Designing a nanobody against an ASH domain-containing protein

The target, abnormal spindle-like microcephaly-associated protein ASH domain-containing protein, from a marine sediment metagenome: MPIRPRPKSAFPVSDTATSFDVTLAVPATAEPLVAVPGGDKGRILSLINEGPGSVALAFDAVATVSDFLLEEGDGYDEHDLEISSEISFINVTPAVSPRVRGVLWSGG
The starting binder, a 119-residue nanobody: QVQLVESGGGLVQPGGSLRLSCAASGSGIRLNTVGWYRQAPGEQRESVASMNSYGSTYYADSVKGRFTISRDNAKNTVALQMNSLKPEDTAVYYCHANIYRGNSVRSYWGQGTQVTVSS

A model of the two together, with the target as the first chain:
């Protein structure tokens, strides 16, 4: 089995980008909007909830209103993830439709 | 380049019906969440009806029982059947969709179609 040195830079092994810029139009209903490409793991996530209103998110599970909350203007940046299938979002603020945008980096 | 093109708007008397249609164009696309919004003069744009990729629907209270959202994923079309129309339904109606293409998903909006309910 070949052994590959880890790069000196923080550049991730994950080289497949899934970008998203979506409106969560269905209030209080989970939306599995960001899919991990088949055979990969989602490892690096950067996103912002631009609002209006708040969203919750879950990895590899159907999001509920009790999951990780992002209020209007909140960002999320994480580089040690192992998402197998999807990121699910749920709009927790009735009467508004939050805009969420970001990038998920995935690799094998 | 992905586009949403609406049709079916117009002038109708109270109690009448209209069917709005929205066609998504572009190669290699797949619709996710779809919806209809409306905006009357001097008002904020409001959600009217939507459907997520699981088929779950949302309707504004003001249109429940009168409007029905539907979709045809093979044709990449979305429709809004509007029955028992009231003057309060007068607005510009916008189609919305979250659309996958390649490794990206983006929200797209149509240019709007006018619905006027007047005697």
């Amino acid at each position: 089995m070949p052994i590959r040195p880890r790069p000196k830079s923080a550049f991730p092994v994950s080289d497949t980008a899934t970008s998203f810029d979506v409106t969560l139009a269905v209030p209080a209903t989970a939306e599995p909007l960001v899919a991990v490409p088949g055979g990969d793991k989602g490892r690096i996530l950067s996103l912002i909830n631009e609002g209006p209103g708040s969203v919750a998110l879950a990895f590899d599970a159907v999001a509920t209103v009790s999951d990780f909350l992002l209020e209007e203007g909140d960002g999320y940046d994480e580089h040690d993830l192992e998402i197998s299938s999807e990121i699910s979002f749920i709009n927790v603020t009735p009467a508004v439709s939050p805009r969420v945008r970001g990038v998920l980096w995935s690799g094998g | 380049q992905v586009q949403l093109v609406e049709s079916g708007g117009g002038l109708v008397q109270p109690g009448g019906s209209l069917r709005l249609s929205c066609a998504a164009s572009g190669s290699g696309i797949r619709l996710n969440t779809v919806g209809w919004y409306r905006q009357a003069p001097g008002e904020q744009r409001e959600s009217v009806a939507s459907m997520n990729s699981y088929g779950s629907t949302y309707y504004a209270d003001s249109v429940k029982g009168r409007f029905t959202i539907s979709r045809d994923n093979a044709k990449n079309t979305v429709a809004l059947q509007m029955n028992s129309l009231k003057p309060e339904d007068t607005a510009v109606y916008y189609c919305h969709a979250n659309i996958y293409r390649g490794n990206s998903v983006r929200s797209y909006w149509g240019q709007g179609t006018q619905v006027t309910v007047s005697s």

The structures and the binding outcomes in this document are all computed; none has been measured in a laboratory.

Residues are numbered sequentially along each chain as shown. The site on the target combines strand residues T16 to T23, E31 to L33 and E86 with loop residues A25 to P27, T29, A30 and S97. It offers exposed backbone, greasy patches (F20, V22, P27, P32, L33) and acidic side chains (D21, E31, E86). In the starting model, the binder's CDR3 runs along S19 to T23, while CDR1 and CDR2 cover A25 to L33.

Each step alters the running best, and its changes are carried forward only if the result scores above that design.

1. Problem: What happens in CDR3 when two serines become an isoleucine and a proline, S104I/S107P? Solution: The pair scores far below the running best. In that design, S104 hydrogen-bonds to the target's S19, and S107 pairs backbone to backbone with D21, packs on V22 and hydrogen-bonds to T23. The variant's pose is too uncertain to compare. Proline suits backbone pairing poorly, which may contribute.

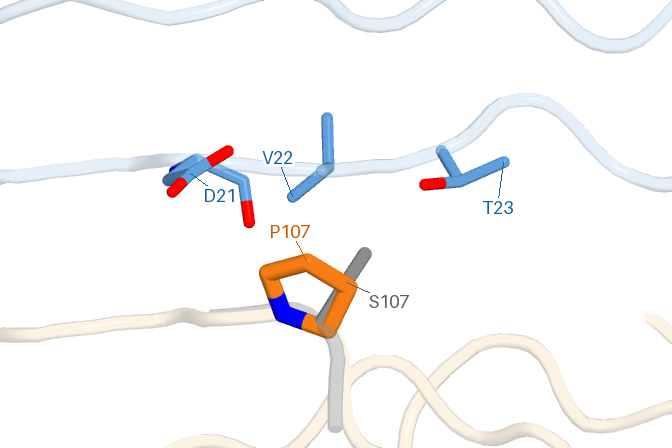
Close-up of S107P near the target's D21, V22 and T23, with the old side chain in gray, the new one in orange and the target in blue. In every panel, a dashed line is a polar contact in that particular model; the description keeps to bonds found in a majority of the models.

2. Problem: Can CDR2 move its aromatic ring along by one position while CDR3 gains a greasy side chain, S53Y/Y54K/S104I? Solution: This step lands far below the running best. Y54 had packed on the target's P32, S53 only grazed it, and S104 held a hydrogen bond to S19. The new arrangement can't be read reliably, but isoleucine's side chain cannot hydrogen-bond, a likely handicap beside S19.

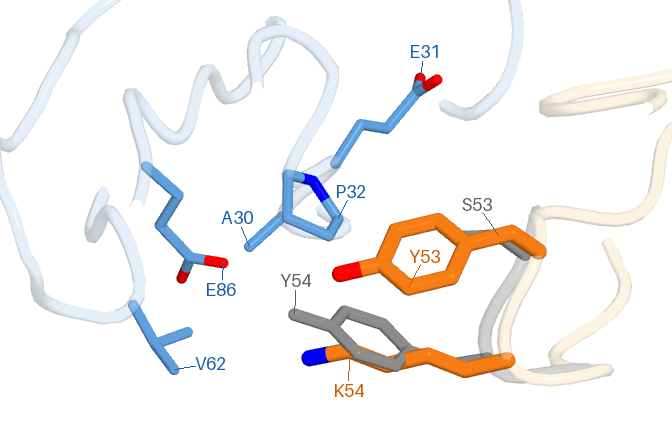
Close-up of S53Y and Y54K, laid onto the earlier design's pose, near the target's A30, E31, P32, V62 and E86.

3. Problem: How do two trimmed CDR2 tyrosines and a new acid in CDR3 fare together, Y54L/Y58F/N103D? Solution: They score level with the running best, so they are not carried forward. L54 loses the packing on the target's P32, and D103 gives up a backbone pairing with S19. F58 still packs on P27, presumably because it keeps the aromatic ring. S104 also gains a hydrogen bond to the backbone of S19, which may offset some losses.

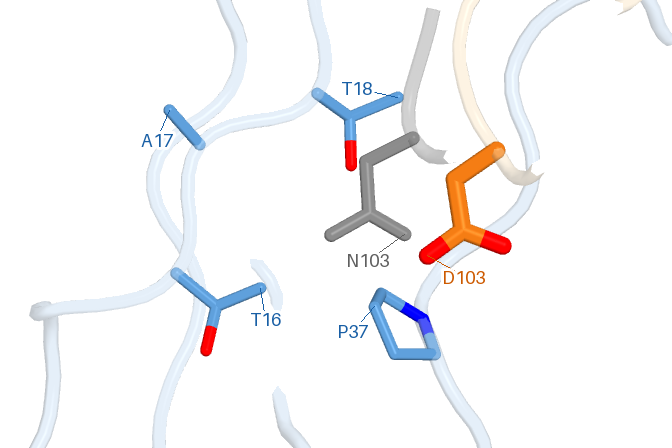
Close-up of N103D near the target's T16, A17, T18 and P37.

4. Problem: What if a CDR2 tyrosine becomes histidine and a CDR3 serine becomes phenylalanine, Y58H/S104F? Solution: The result is below the running best. Y58 had packed on the target's P27 and S104 had hydrogen-bonded to S19, but the replacements have no dependable modelled position. Phenylalanine's side chain cannot replace that hydrogen bond, which may be part of the cost.

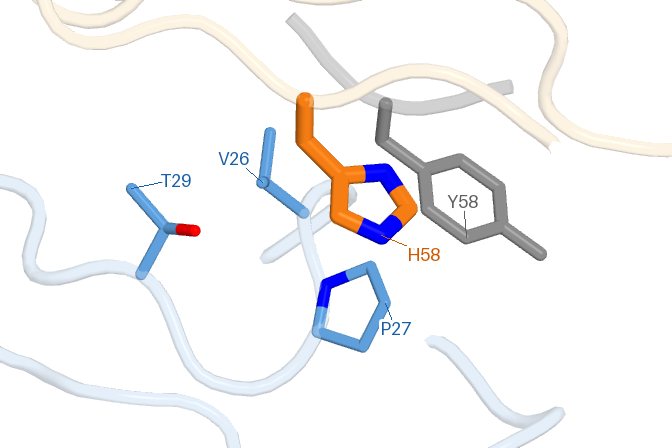
Close-up of Y58H near the target's V26, P27 and T29.

5. Problem: Does CDR1 accept a larger ring while CDR2 takes a small greasy residue, T33H/S53V? Solution: Scores drop far below the running best. T33 had both packed on and hydrogen-bonded to the target's E31, whereas S53 made only slight contact with P32. No clear replacement contacts emerge. Histidine is bulkier than threonine, so crowding near E31 is one possible reason.

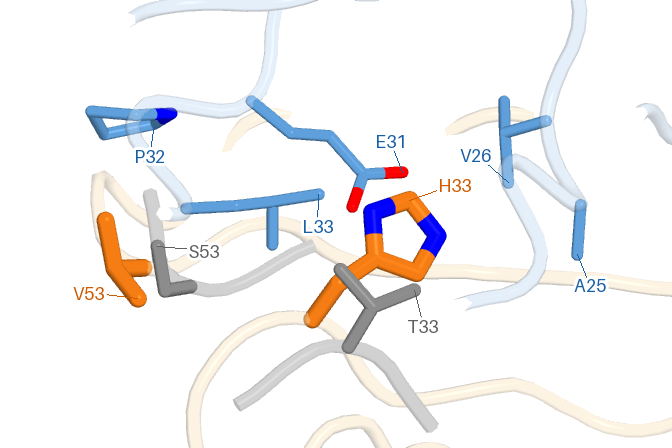
Close-up of T33H and S53V near the target's A25, V26, E31, P32 and L33.

6. Problem: Can the binder exchange three tyrosines, two in CDR2 and one in CDR3, for polar or charged residues, Y54N/Y58N/Y100R? Solution: This one also scores far below the running best. Those tyrosines had packed on the target's P32, P27 and L33, and Y100 also hydrogen-bonded to the backbone of L33. The model doesn't settle on a new interface. Losing three aromatic rings beside greasy residues probably hurts, though the step can't say which matters most.

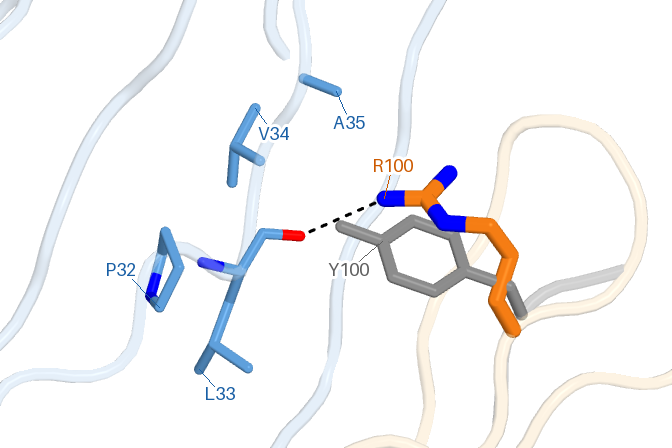
Close-up of Y100R near the target's P32, L33, V34 and A35.

7. Problem: What does a large aromatic residue do in CDR1, alongside a mild CDR2 change, T33F/S56T? Solution: It leaves the design far below the running best. T33's packing and hydrogen bond at the target's E31 are no longer reliably modelled, while S56 had only brushed T29. Phenylalanine is larger than threonine and its side chain cannot hydrogen-bond, so it looks poorly suited to E31.

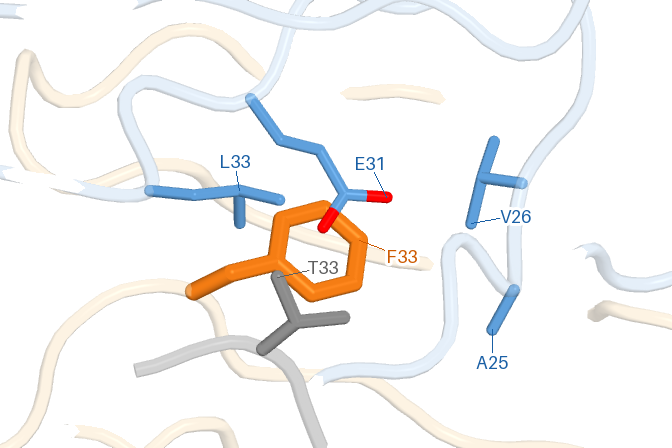
Close-up of T33F near the target's A25, V26, E31 and L33.

8. Problem: How much do two neighboring CDR3 side chains matter if both are cut back, R106S/S107A? Solution: The score is about equal to the running best, and the changes are not kept. A107 retains the backbone pairing with the target's D21 and the packing on V22, but loses the hydrogen bonds to T23. S106 now only skims D21. Since alanine leaves the backbone pairing intact, that pairing may help hold the score steady.

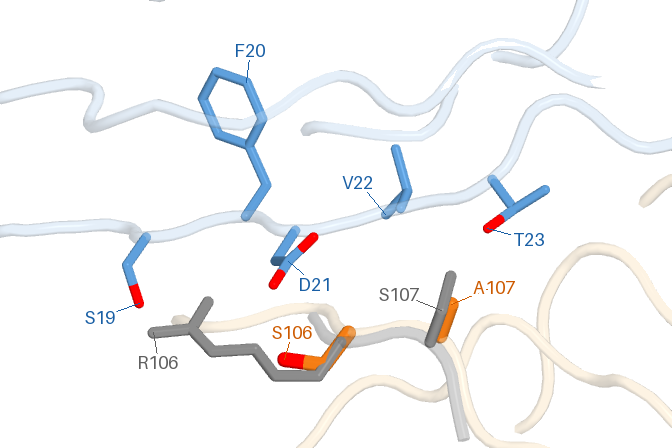
Close-up of R106S and S107A near the target's S19, F20, D21, V22 and T23.

9. Problem: Would a greasy side chain serve in CDR3, with a histidine added in CDR2, S56H/N98L? Solution: The pair comes out far below the running best. N98 had packed on the target's V22 and hydrogen-bonded to the backbone of T23; S56 made only faint contact with T29. The new pose is unclear. Leucine could still pack, but its side chain cannot hydrogen-bond, a plausible weakness.

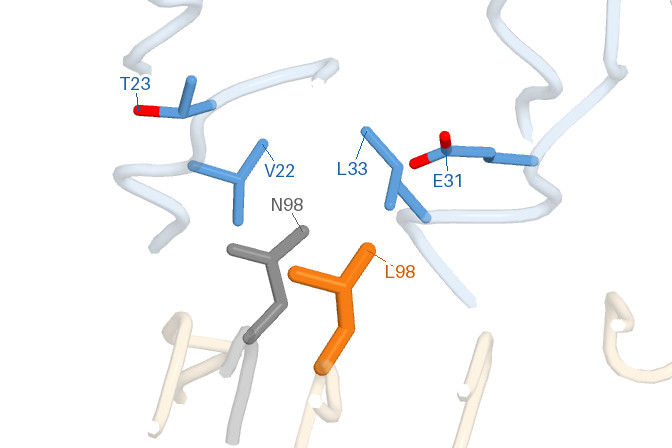
Close-up of N98L near the target's V22, T23, E31 and L33.

10. Problem: What follows from a greasy CDR2 residue and an acidic CDR3 residue, S56L/S107D? Solution: The design scores below the running best. S107 had paired with the target's D21 through the backbone and also engaged V22 and T23, but these contacts can't be traced with confidence in the variant. An aspartate placed near the target's own D21 may suffer from like-charge repulsion.

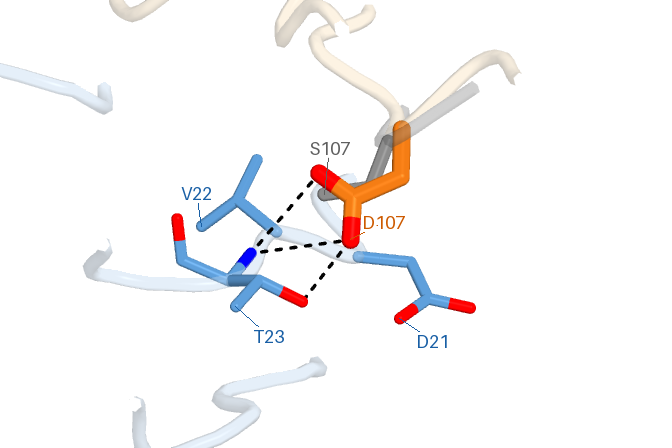
Close-up of S107D near the target's D21, V22 and T23.

11. Problem: Can three modest substitutions, two in CDR2 and one in CDR3, be combined, S50T/S53A/R106N? Solution: Together they fall below the running best. R106 had packed on the target's D21, while S50 and S53 made only light contact with A25, V26 and P32. Losing the arginine's charge isn't a sufficient explanation, because R106S held level in step 8. With no settled pose, the cause stays open.

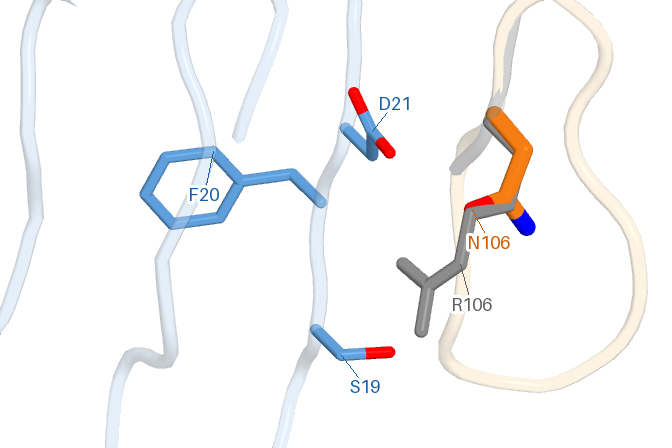
Close-up of R106N near the target's S19, F20 and D21.

12. Problem: What if CDR2 gains a histidine and a greasy CDR3 residue becomes acidic, S50H/V105D? Solution: The outcome is below the running best. V105 had packed on the target's F20 and V22 while its backbone paired with S19 and D21. The variant's contacts are not resolved, but a charged aspartate is a poor chemical match for those two greasy side chains.

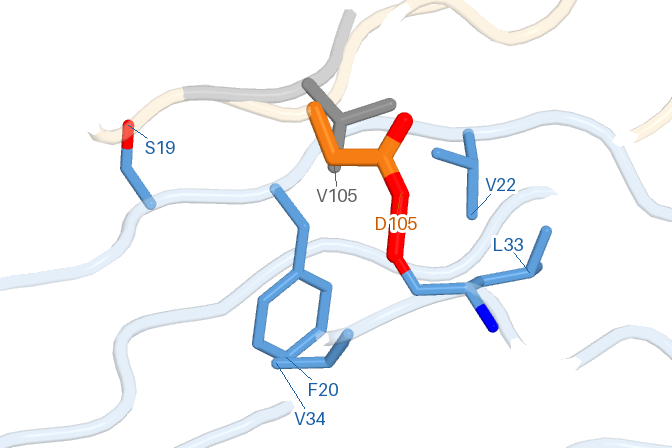
Close-up of V105D near the target's S19, F20, V22, L33 and V34.

13. Problem: What do an acid in place of a CDR3 glycine and one extra methyl group nearby achieve, G102D/S107T? Solution: This step scores above the running best, and both changes are carried forward. T107 keeps the backbone pairing with the target's D21 and the hydrogen bond to the backbone of T23, and now packs on T23. Position 102 has no steady target contact before or after. Elsewhere, Y54 gains packing on E86, but T33, N98 and Y100 each lose a hydrogen bond, so the contacts don't fully explain the gain.

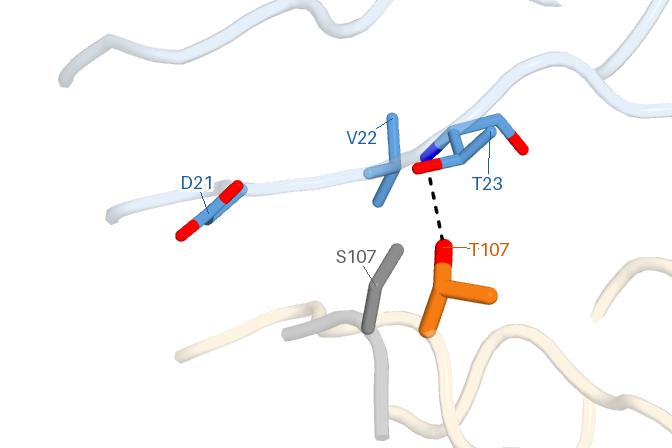
Close-up of S107T near the target's D21, V22 and T23.

14. Problem: Does more grease in CDR1 and CDR3 work alongside a return to serine, N32L/V105I/T107S? Solution: It scores far below the running best. L32 packs on the target's L33 but gives up N32's hydrogen bond to the backbone of P32. I105 keeps its backbone pairings and reaches F20, V22 and V34. S107 loses the backbone pairing with D21 and the packing on T23. Those losses may contribute, but they seem too small to account for the whole drop.

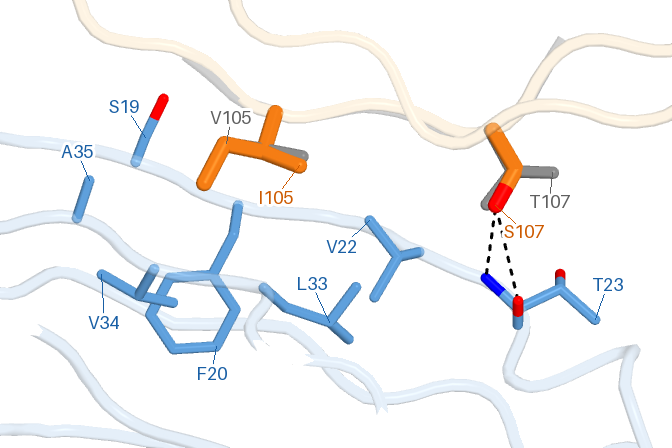
Close-up of V105I and T107S near the target's S19, F20, V22, T23, L33, V34 and A35.

15. Problem: Can larger greasy residues replace a CDR2 serine and the CDR3 threonine, S53I/T107F? Solution: The score is far below the running best. T107 had paired with the target's D21 and both packed on and hydrogen-bonded at T23; S53 had only a glancing contact with P32. The replacement pose is not trustworthy. Phenylalanine is much bulkier than threonine and may not fit there.

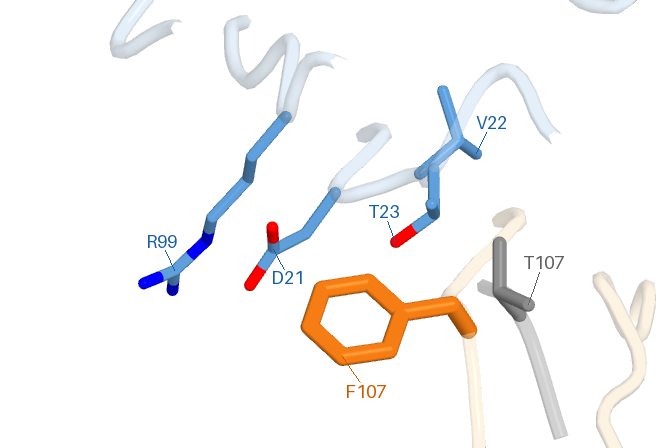
Close-up of T107F near the target's D21, V22, T23 and R99.

16. Problem: How does the current design respond to two CDR3 leucines, N98L/N103L? Solution: It ends up far below the running best. N98 had packed on the target's V22 and hydrogen-bonded to E31, while N103 paired with the backbone of S19. Neither leucine has a firm modelled placement. As in step 9, leucine's side chain cannot supply the hydrogen bond at position 98, though both tests included a second change.

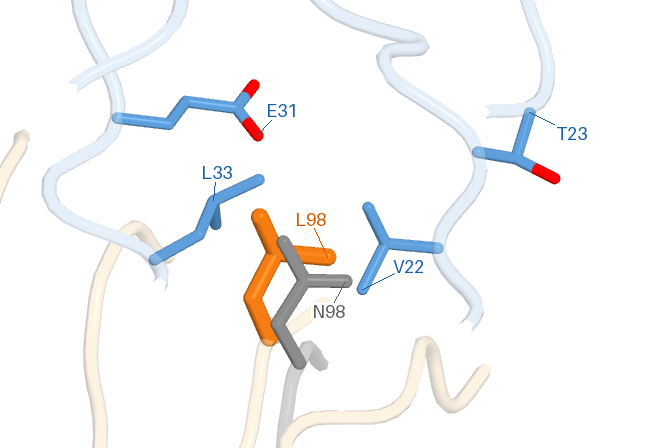
Close-up of N98L near the target's V22, T23, E31 and L33.

17. Problem: What do a smaller CDR1 residue, a CDR2 lysine and a CDR3 asparagine do together, T33S/S53K/S104N? Solution: They score far above the running best and are carried forward. K53 packs on the target's P32 and forms a salt bridge with E86, a natural match of opposite charges. S33 packs on E31 and hydrogen-bonds to it. N104, by contrast, swaps a hydrogen bond to S19 for slight contact. The three changes were not separated, so the credit is shared.

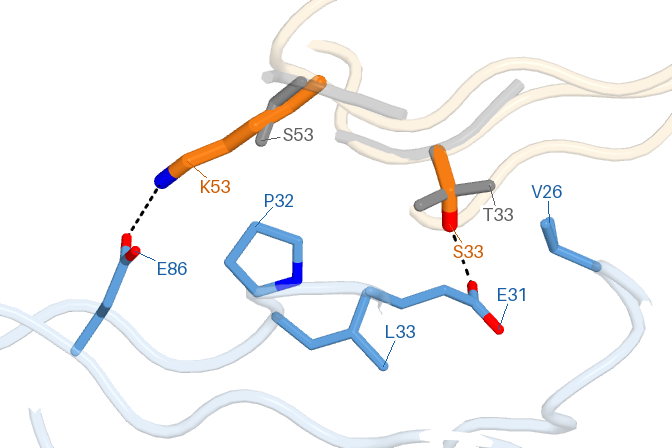
Close-up of T33S and S53K near the target's V26, E31, P32, L33 and E86.

The overall best design is the one from step 17, which carries T33S/S53K/G102D/S104N/S107T relative to the start and scores far above it.

The final binder: QVQLVESGGGLVQPGGSLRLSCAASGSGIRLNSVGWYRQAPGEQRESVASMNKYGSTYYADSVKGRFTISRDNAKNTVALQMNSLKPEDTAVYYCHANIYRDNNVRTYWGQGTQVTVSS

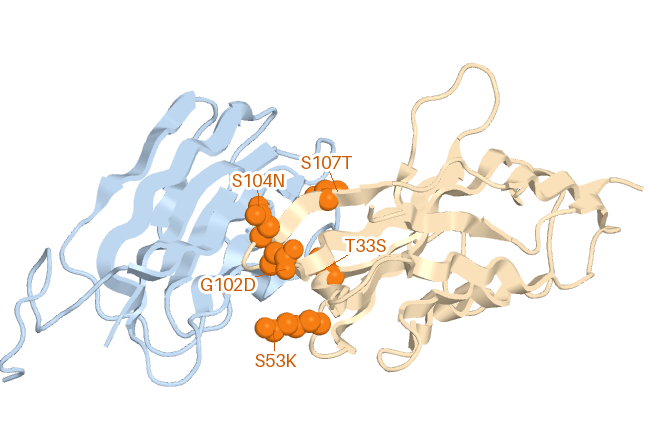
The whole final complex, with the target in pale blue, the binder in pale orange and the side chains that differ from the start as orange spheres.

What this target wants from a binder

The predictions favor a CDR3 that lies along the target's S19 to T23. Positions 103, 105 and 107 pair with its backbone. Valine suits 105, beside F20 and V22; aspartate and isoleucine there both appeared in losing combinations. At 107, a small side chain looks best: threonine is in the final design and alanine held level, while proline, aspartate and phenylalanine came with losses.

Near the acidic residues, the predictions favor lysine at 53, facing E86, and a small hydroxyl residue at 33, beside E31. Histidine and phenylalanine at 33 are best avoided. Asparagine at 98 can hydrogen-bond to E31, and leucine there lost in both pairings.

Against the prolines, aromatic rings are the safer choice. Tyrosine at 58 packs on P27, and phenylalanine kept that contact. Tyrosine at 54 serves P32 and E86, although leucine was tolerated in one combination. At 104, isoleucine and phenylalanine are the residues to avoid. Most of these changes were tested in groups, so each preference is a lead to test singly, not a settled rule.